User: Which surface does this minibinder cover on its target, a Fur family transcriptional regulator from Blastopirellula?

Target: MTQQNRRPIIERILLTPARLAQLMERSKVRVTEARMDVLACLVAASRPLTHHEIAALLPQYDASTIFRGLTEFAASNIVWRIETGETDRFFEIADFRFDGESAPRHPHFYCVKCGELRCLRDVSLEQSVSILLGISDIKPTDLLVKGLCLCCRHDAP

Starting binder: MSEEDERWYRAVLRAGRKLLAAARAAGRLGRSFASDDFRRIMERLMEYLDRDDFDGLERYIESA

The two are predicted to dock like this:
């Protein structure tokens, strides 16, 4: 196991409610207990979570309350929304070591069989687009690879 | 540590415990999507919480 996997998790866990409230106030997002609990789920996660997964973790709140919070967080760059082209929408807390707009984004892998989304943190989004695809006149914001994870590939015919 | 901080860490670790339990039930612990380091860190933090040792929790987080 490498220190690289530990450092992003540890850095998220070091976030305090005061630090998060400051980020929310600068973005004009009202601080509520429900919104703080949503962020706690995303901080605790090793991967992006769907709205349904967050709702299951927080049964005390209506799903609409959770979805509104996630939508506001995504609009303010506190949380990243990852679209897979399916009905699932995934959410991931942004890297607070950087200004929200300048925080580096990373590619994701989506397993089309089991629906799990994996972060590809060691891969440069910009270099992947420029080197692999030969595209130099755009600024990429997202890259999604769809396929079968190893477990689902093993079970496929 | 403030009561607000304690509430926050309890919320994070409660969610983490549920997420680890779900991953175990799905047979996903130890796969490339959830590293052993993540699991060990979360379990260590939960031990501090179970003892109400928030000073130890804070020192562990800062030292790691």
């Amino acid at each position: 196991m490498t220190q690289q996997n530990r450092r992003p998790i540890i850095e998220r866990i070091l976030l305090t409610p005061a630090r998060l409230a400051q980020l929310m106030e600068r973005s004009k997002v009202r601080v509520t207990e429900a919104r703080m609990d949503v962020l706690a789920c995303l901080v605790a996660a090793s991967r992006p979570l769907t709205h349904h997964e967050i709702a299951a973790l927080l049964p005390q709140y209506d799903a609409s309350t959770i979805f509104r919070g996630l939508t506001e967080f995504a609009a303010s760059n506190i949380v990243w929304r990852i679209e897979t082209g399916e009905t699932d929408r995934f959410f991931e807390i942004a890297d607070f070591r950087f200004d929200g707009e300048s925080a580096p984004r990373h590619p994701h892998f989506y397993c089309v069989k089991c629906g799990e989304l994996r972060c590809l943190r060691d891969v440069s989004l910009e270099q992947s687009v420029s080197i692999l695809l030969g595209i130099s006149d755009i600024k990429p914001t997202d890259l999604l690879v769809k396929g079968l994870c190893l477990c689902c590939r093993h079970d496929a015919p | 540590m403030s009561e607000e901080d304690e509430r926050w860490y309890r919320a994070v670790l409660r969610a983490g415990r549920k997420l680890l339990a779900a991953a175990r039930a799905a047979g996903r612990l130890g796969r490339s999507f959830a590293s052993d380091d993540f699991r060990r860190i979360m379990e260590r933090l939960m031990e501090y919480l179970d003892r109400d040792d928030f000073d130890g929790l804070e020192r562990y987080i800062e030292s790691a």

Model: A largely nonpolar patch: the target's I9 to L20, the helix from M36 to A45 and the loop after it. All structures and effects here are computed, with each effect resting on a model's assessment of the interface.

User: The first round changes the binder's second helix with F38->Y + I41->F. F38 rests on target I9, A45 and S46, and I41 on R6. What happens?

Model: The pair is predicted to stabilize the complex, and becomes the incumbent, the design to beat. Y38 hydrogen-bonds to the target's A44 backbone, while F41 reaches I9, I10 and I13. Both the polar anchor and the added nonpolar contact may help.

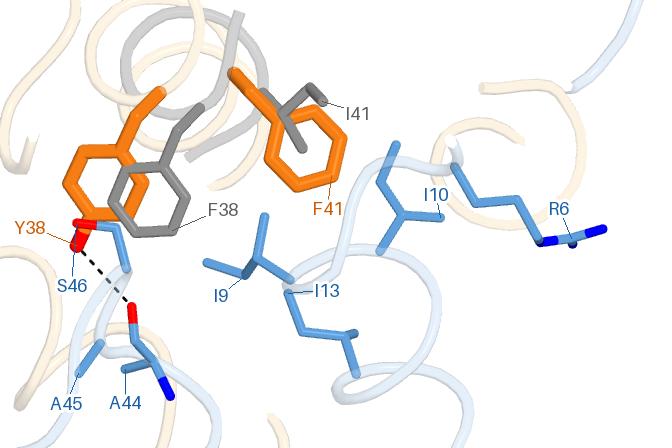
F38->Y + I41->F near target I9, I10, I13 and A44, with old side chains gray, new ones orange and target residues blue. The close-ups each come from a single predicted structure, whose polar contacts are dashed; the text follows the consensus of the predictions, so the two can differ.

User: A11->E + F33->Y? A11 grazes target D37 and A40; F33, in a loop, contacts S46 and R47.

Model: Expect a much weaker binder, with no reliable placement. A glutamate beside target D37 could be repelled, though either change may be responsible.

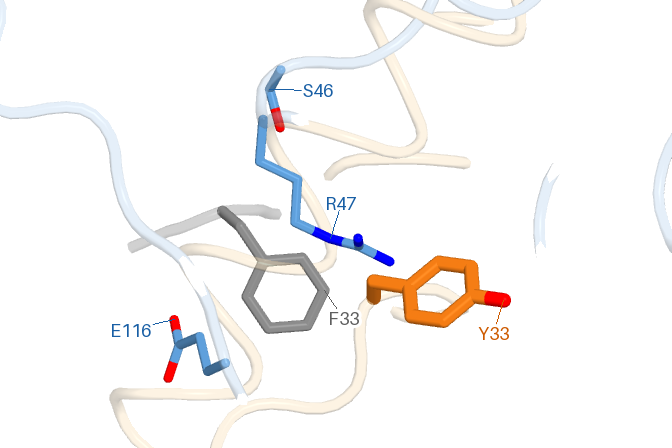
F33->Y overlaid on the earlier pose, near target S46, R47 and E116.

User: E4->A + Y38->F? E4 lies against target P17, and Y38 bonds to A44.

Model: This is predicted to destabilize the complex greatly, leaving the pose uncertain. Phenylalanine lacks the hydroxyl for that bond, one possible cause.

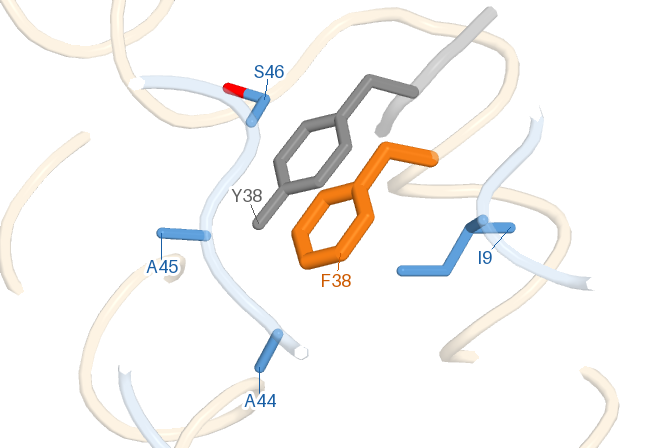
Y38->F beside target I9, A44 and S46.

User: R28->H + F33->V + L45->R? R28 has no lasting contact, F33 meets target S46 and R47, and L45 brushes I13.

Model: A far weaker binder is expected. The binder shifts, V33 loses touch, R45 meets target L14, and binder W8 loses its bond to the target's L15 backbone. Charge may suit this nonpolar patch poorly.

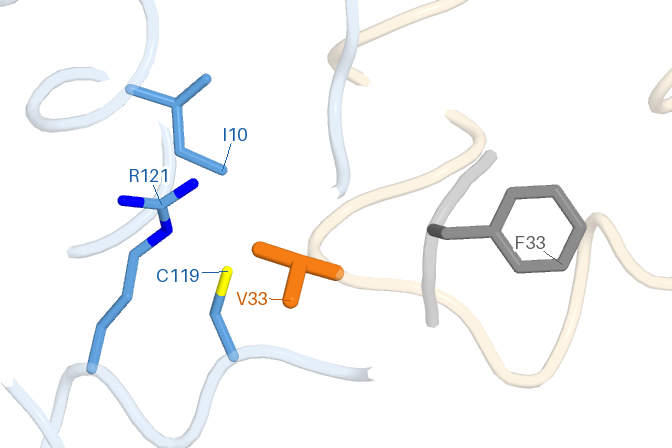
F33->V with the old binder overlaid on the new pose, near target I10, C119 and R121.

User: R28->I + Y38->Q + I61->R? R28 is free, Y38 bonds to target A44, and I61, in the third helix, covers I13 and L14.

Model: The prediction is strong destabilization, without a trustworthy pose. Replacing a ring and a branched hydrocarbon with polar chains probably costs packing.

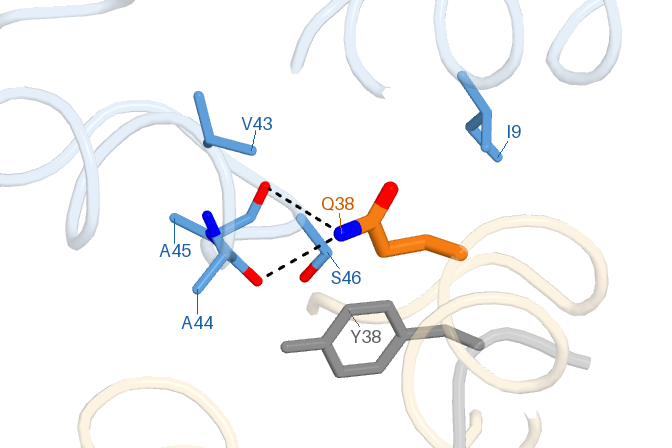
Y38->Q near target I9, A44 and S46.

User: K18->R + L19->F + M42->F? K18 bonds to the target's L57 backbone, L19 sits on A44, A45 and L57, and M42 skims A44.

Model: The variant is expected to bind much more weakly, and cannot be placed with confidence. Two new rings may crowd the surface around target A44.

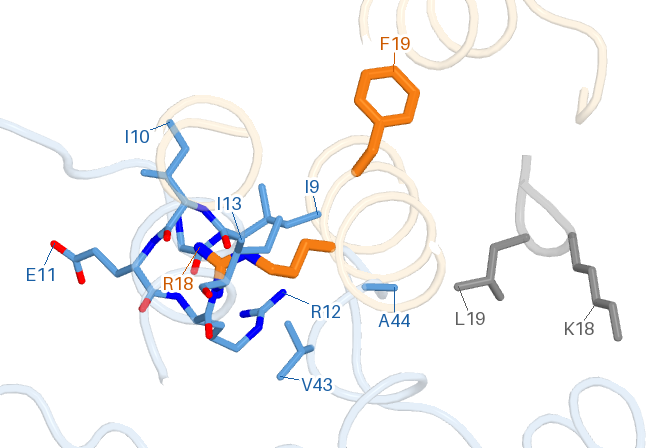
L19->F + K18->R overlaid on the earlier pose, with target P8 to I13, V43 and A44.

User: Y9->D + L19->F? Y9 just reaches target I13, and L19 lies on A44, A45 and L57.

Model: These are predicted to destabilize the complex severely, with no dependable pose. Bulk at 19 is a suspect again, but so is a charge near target I13.

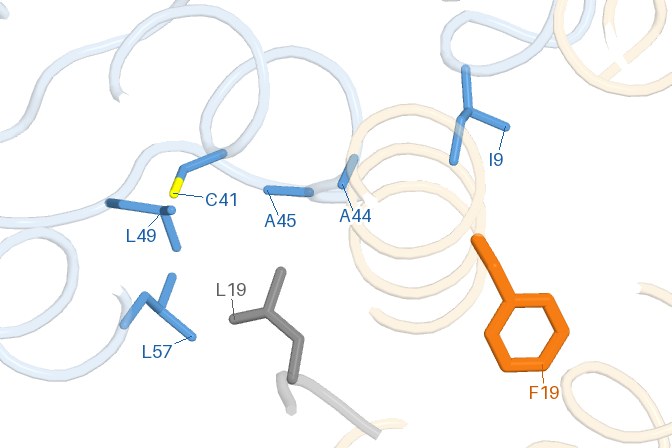
L19->F overlaid on the earlier pose, near target A44, A45 and L57.

User: S2->P + E4->A + G30->D? Only E4 has a steady contact, with target P17.

Model: This is expected to be a stronger binder, and takes over as incumbent. The new side chains hardly touch the target, but binder R31 and S32 gain backbone hydrogen bonds to target R47, and F33 settles on A44. The benefit may be indirect, perhaps through loop shape.

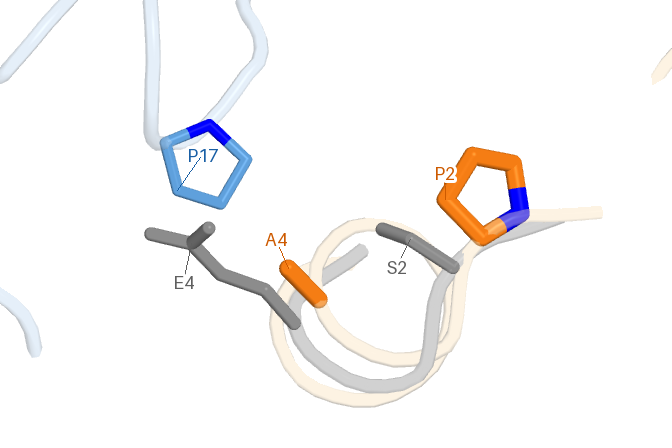
E4->A + S2->P with target P17.

User: R14->A + Y38->F? R14 brushes target D37; Y38 now bonds to the V43 and A44 backbones.

Model: The complex is predicted to be destabilized. A14 touches nothing, and F38 still packs but forms neither bond. Since the incumbent tolerates A4, both rounds with Y38->F point toward the hydroxyl, though neither isolates it.

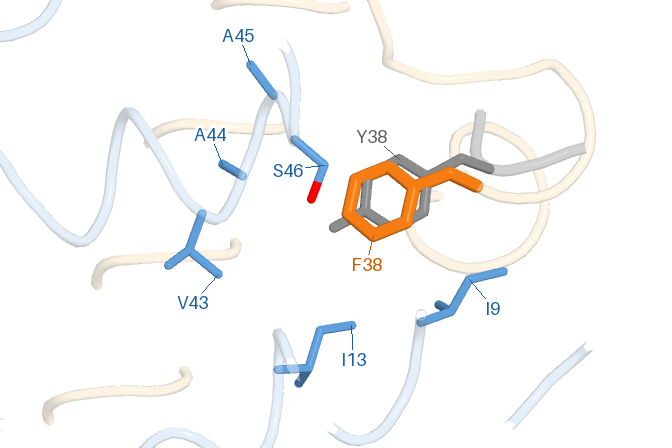
Y38->F near target I9, I13, V43 and A44.

User: A4->G + R31->Y? A4 grazes target P17; R31 bonds to R47, touches C114 and forms a salt bridge with E116.

Model: A weaker binder is expected. Y31 only brushes target R47, and losing the charge pair plausibly hurts. Glycine may also loosen the first helix.

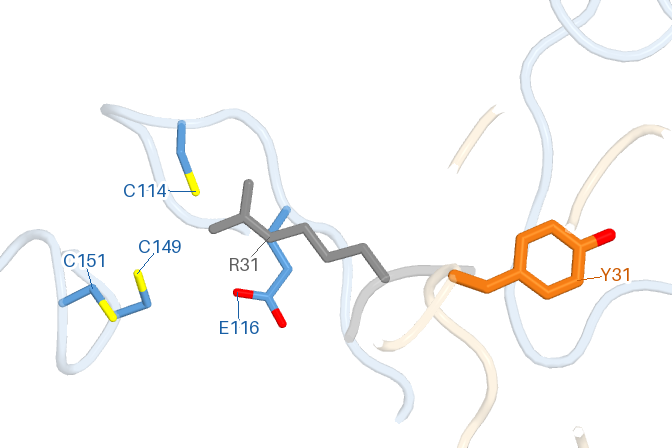
R31->Y near target C114, E116, C149 and C151.

User: K18->E + Y38->R? Both donate hydrogen bonds to target backbone, K18 at L57 and Y38 at V43 and A44.

Model: Heavy destabilization is predicted, and no clear pose emerges. Glutamate cannot donate as lysine does, and arginine probably fits poorly where the ring meets target I9 and I13.

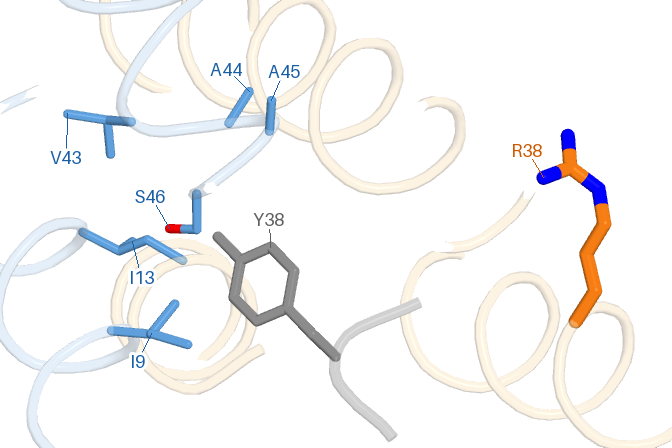
Y38->R overlaid on the earlier pose, near target I9, I13, V43 and A44.

User: W8->I + A34->Y? W8 nestles among target P17, L20, M36, L39, A40 and V43, bonding to the I13 and L15 backbones. A34 pairs its backbone with A45 and touches S46.

Model: This should be a far weaker binder, according to the model, which finds no convincing pose. Isoleucine offers neither the indole's breadth nor its NH, and tyrosine may crowd the loop.

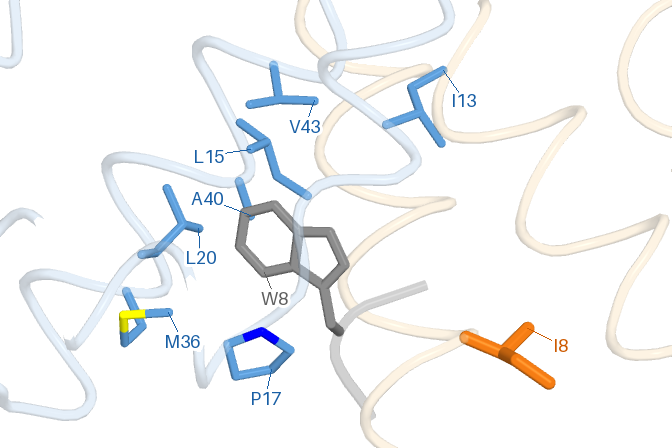
W8->I overlaid on the earlier pose, among target L15, P17, L20, M36 and V43.

User: R31->Q + F33->W? R31 engages target R47, C114 and E116, while F33 lies on A44 and A45.

Model: Together they are predicted to destabilize the complex sharply. W33 reaches target S46 and R47, but the salt bridge to E116 disappears, along with the backbone bonds of binder S32 and A34. The larger ring may displace the loop.

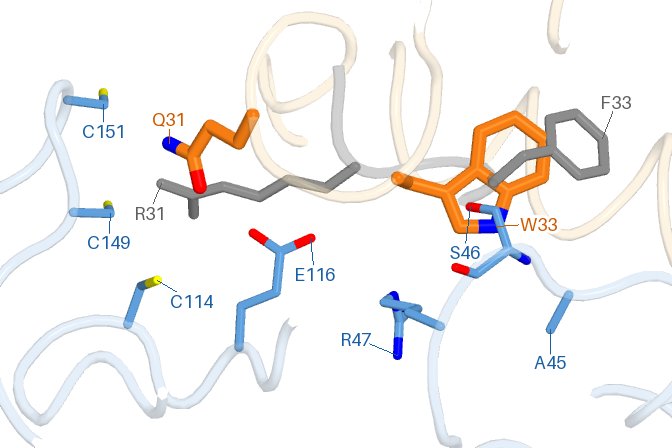
F33->W + R31->Q near target S46, R47 and E116.

User: L57->M + E62->L, in the binder's third helix? Neither holds a steady contact.

Model: The result is expected to be a stronger binder, and is the new incumbent. M57 stays off the target and L62 only grazes target L14, so the contacts do not explain the gain.

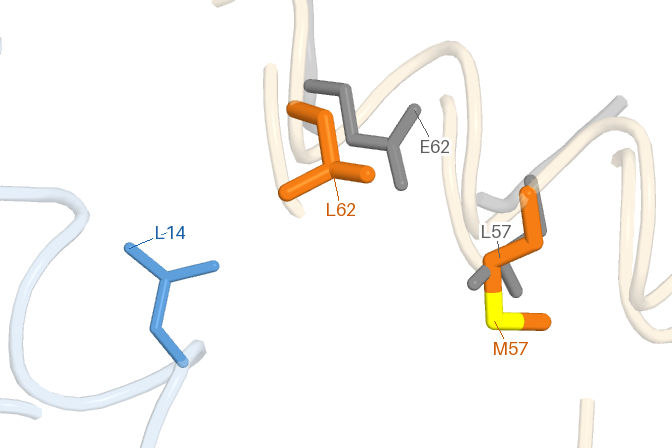
E62->L + L57->M with target L14.

User: D5->K + S35->W? D5 skims target T16 and P17; S35 has no regular partner.

Model: The model predicts major destabilization and no settled pose. The old contacts offer little explanation.

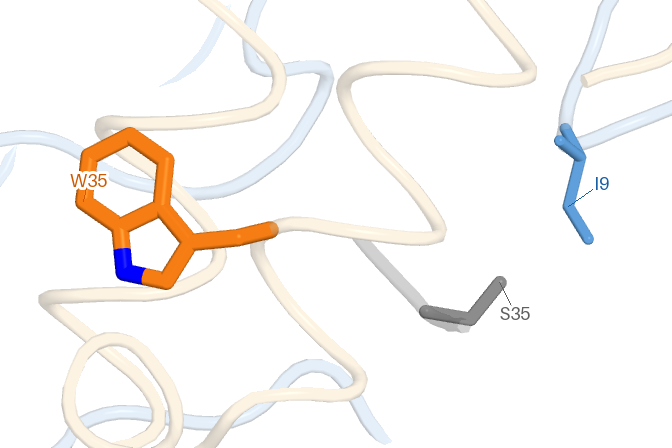
S35->W overlaid on the earlier pose, near target I9.

User: A4->M + A34->W? A4 brushes target P17, and A34 lies against A45 and S46.

Model: Binding is expected to be much weaker. M4 makes no steady contact. W34 bonds to the target's A44 backbone, but binder R31 loses its bond to R47, and W8 its bond to L15. As with tyrosine, position 34 seems short of room.

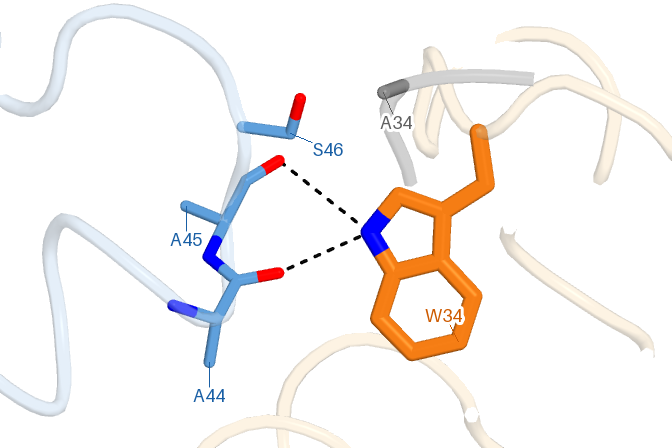
A34->W with the old binder overlaid on the new pose, near target A44, A45 and S46.

User: A11->L + L45->F + A64->N? A11 grazes target D37 and A40, L45 rests on I13, and A64 skims R6 and I10.

Model: These are predicted to destabilize the complex substantially. L11 packs against target D37, A40 and L58, but F45 and N64 lose contact, the binder moves, and its W8 lets go of target L15. Added bulk may push it out of register.

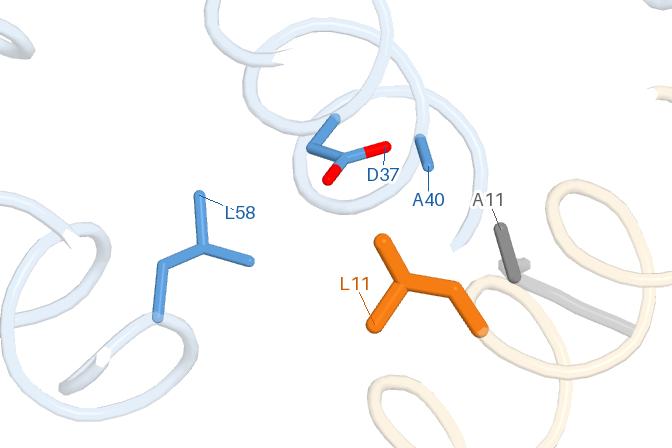
A11->L near target D37, A40 and L58.

User: V12->L + L19->F? V12 sits on target A40, V43 and A44, and L19 on A44, A45 and L57.

Model: A far weaker binder is expected. The pose slides: L12 keeps only target V43, F19 trades A44 for L49, and binder R31 loses its bond to R47. This alanine-rich face seems to leave little space for larger residues.

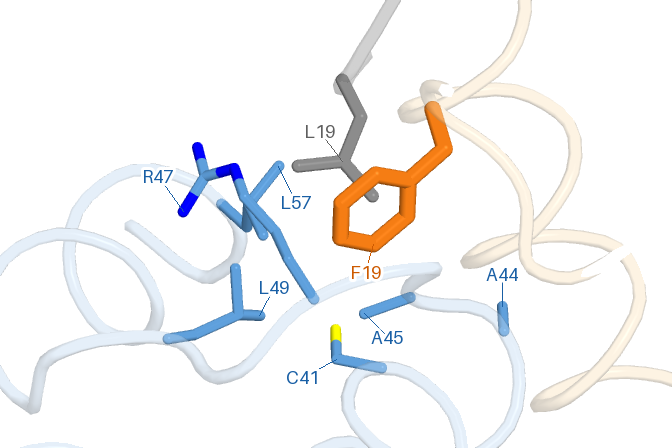
L19->F near target A44, A45, L49 and L57.

User: Which design is best overall, and what does this target want?

Model: The incumbent, carrying S2->P + E4->A + G30->D + F38->Y + I41->F + L57->M + E62->L, is expected to be a much stronger binder than the start, with a confidently modelled interface.

Final binder: MPEADERWYRAVLRAGRKLLAAARAAGRLDRSFASDDYRRFMERLMEYLDRDDFDGMERYILSA

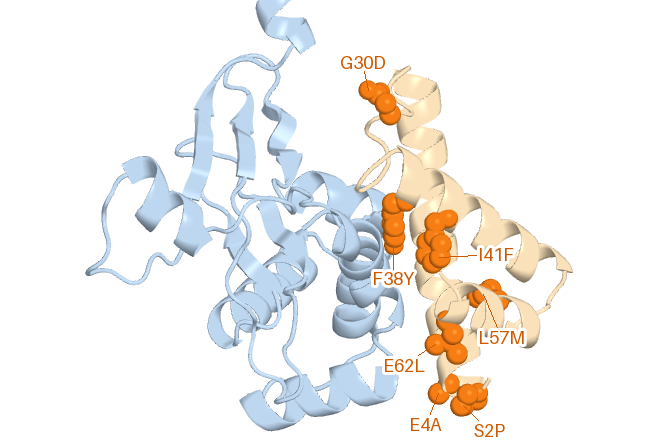
The whole final complex, target pale blue and binder pale orange, with changed side chains as orange spheres.

Changes always came in groups, so individual roles are inferred. The predictions favor binder W8 filling the target's pocket around L20 and M36, and Y38 offering its hydroxyl to the V43 and A44 backbones. They favor nonpolar F41, L45 and I61 over target I10, I13 and L14, and compact A11, V12 and L19 along the helix bearing target A40 and A44. At the edges, they favor binder K18 bonding to target L57, R31 pairing with E116, and a loop with F33 and small A34 hugging target A44 to R47. They disfavor extra bulk at binder positions 11, 12, 19, 33 and 34, charges against the nonpolar patch, and new contacts that come at the cost of existing hydrogen bonds to the target's backbone.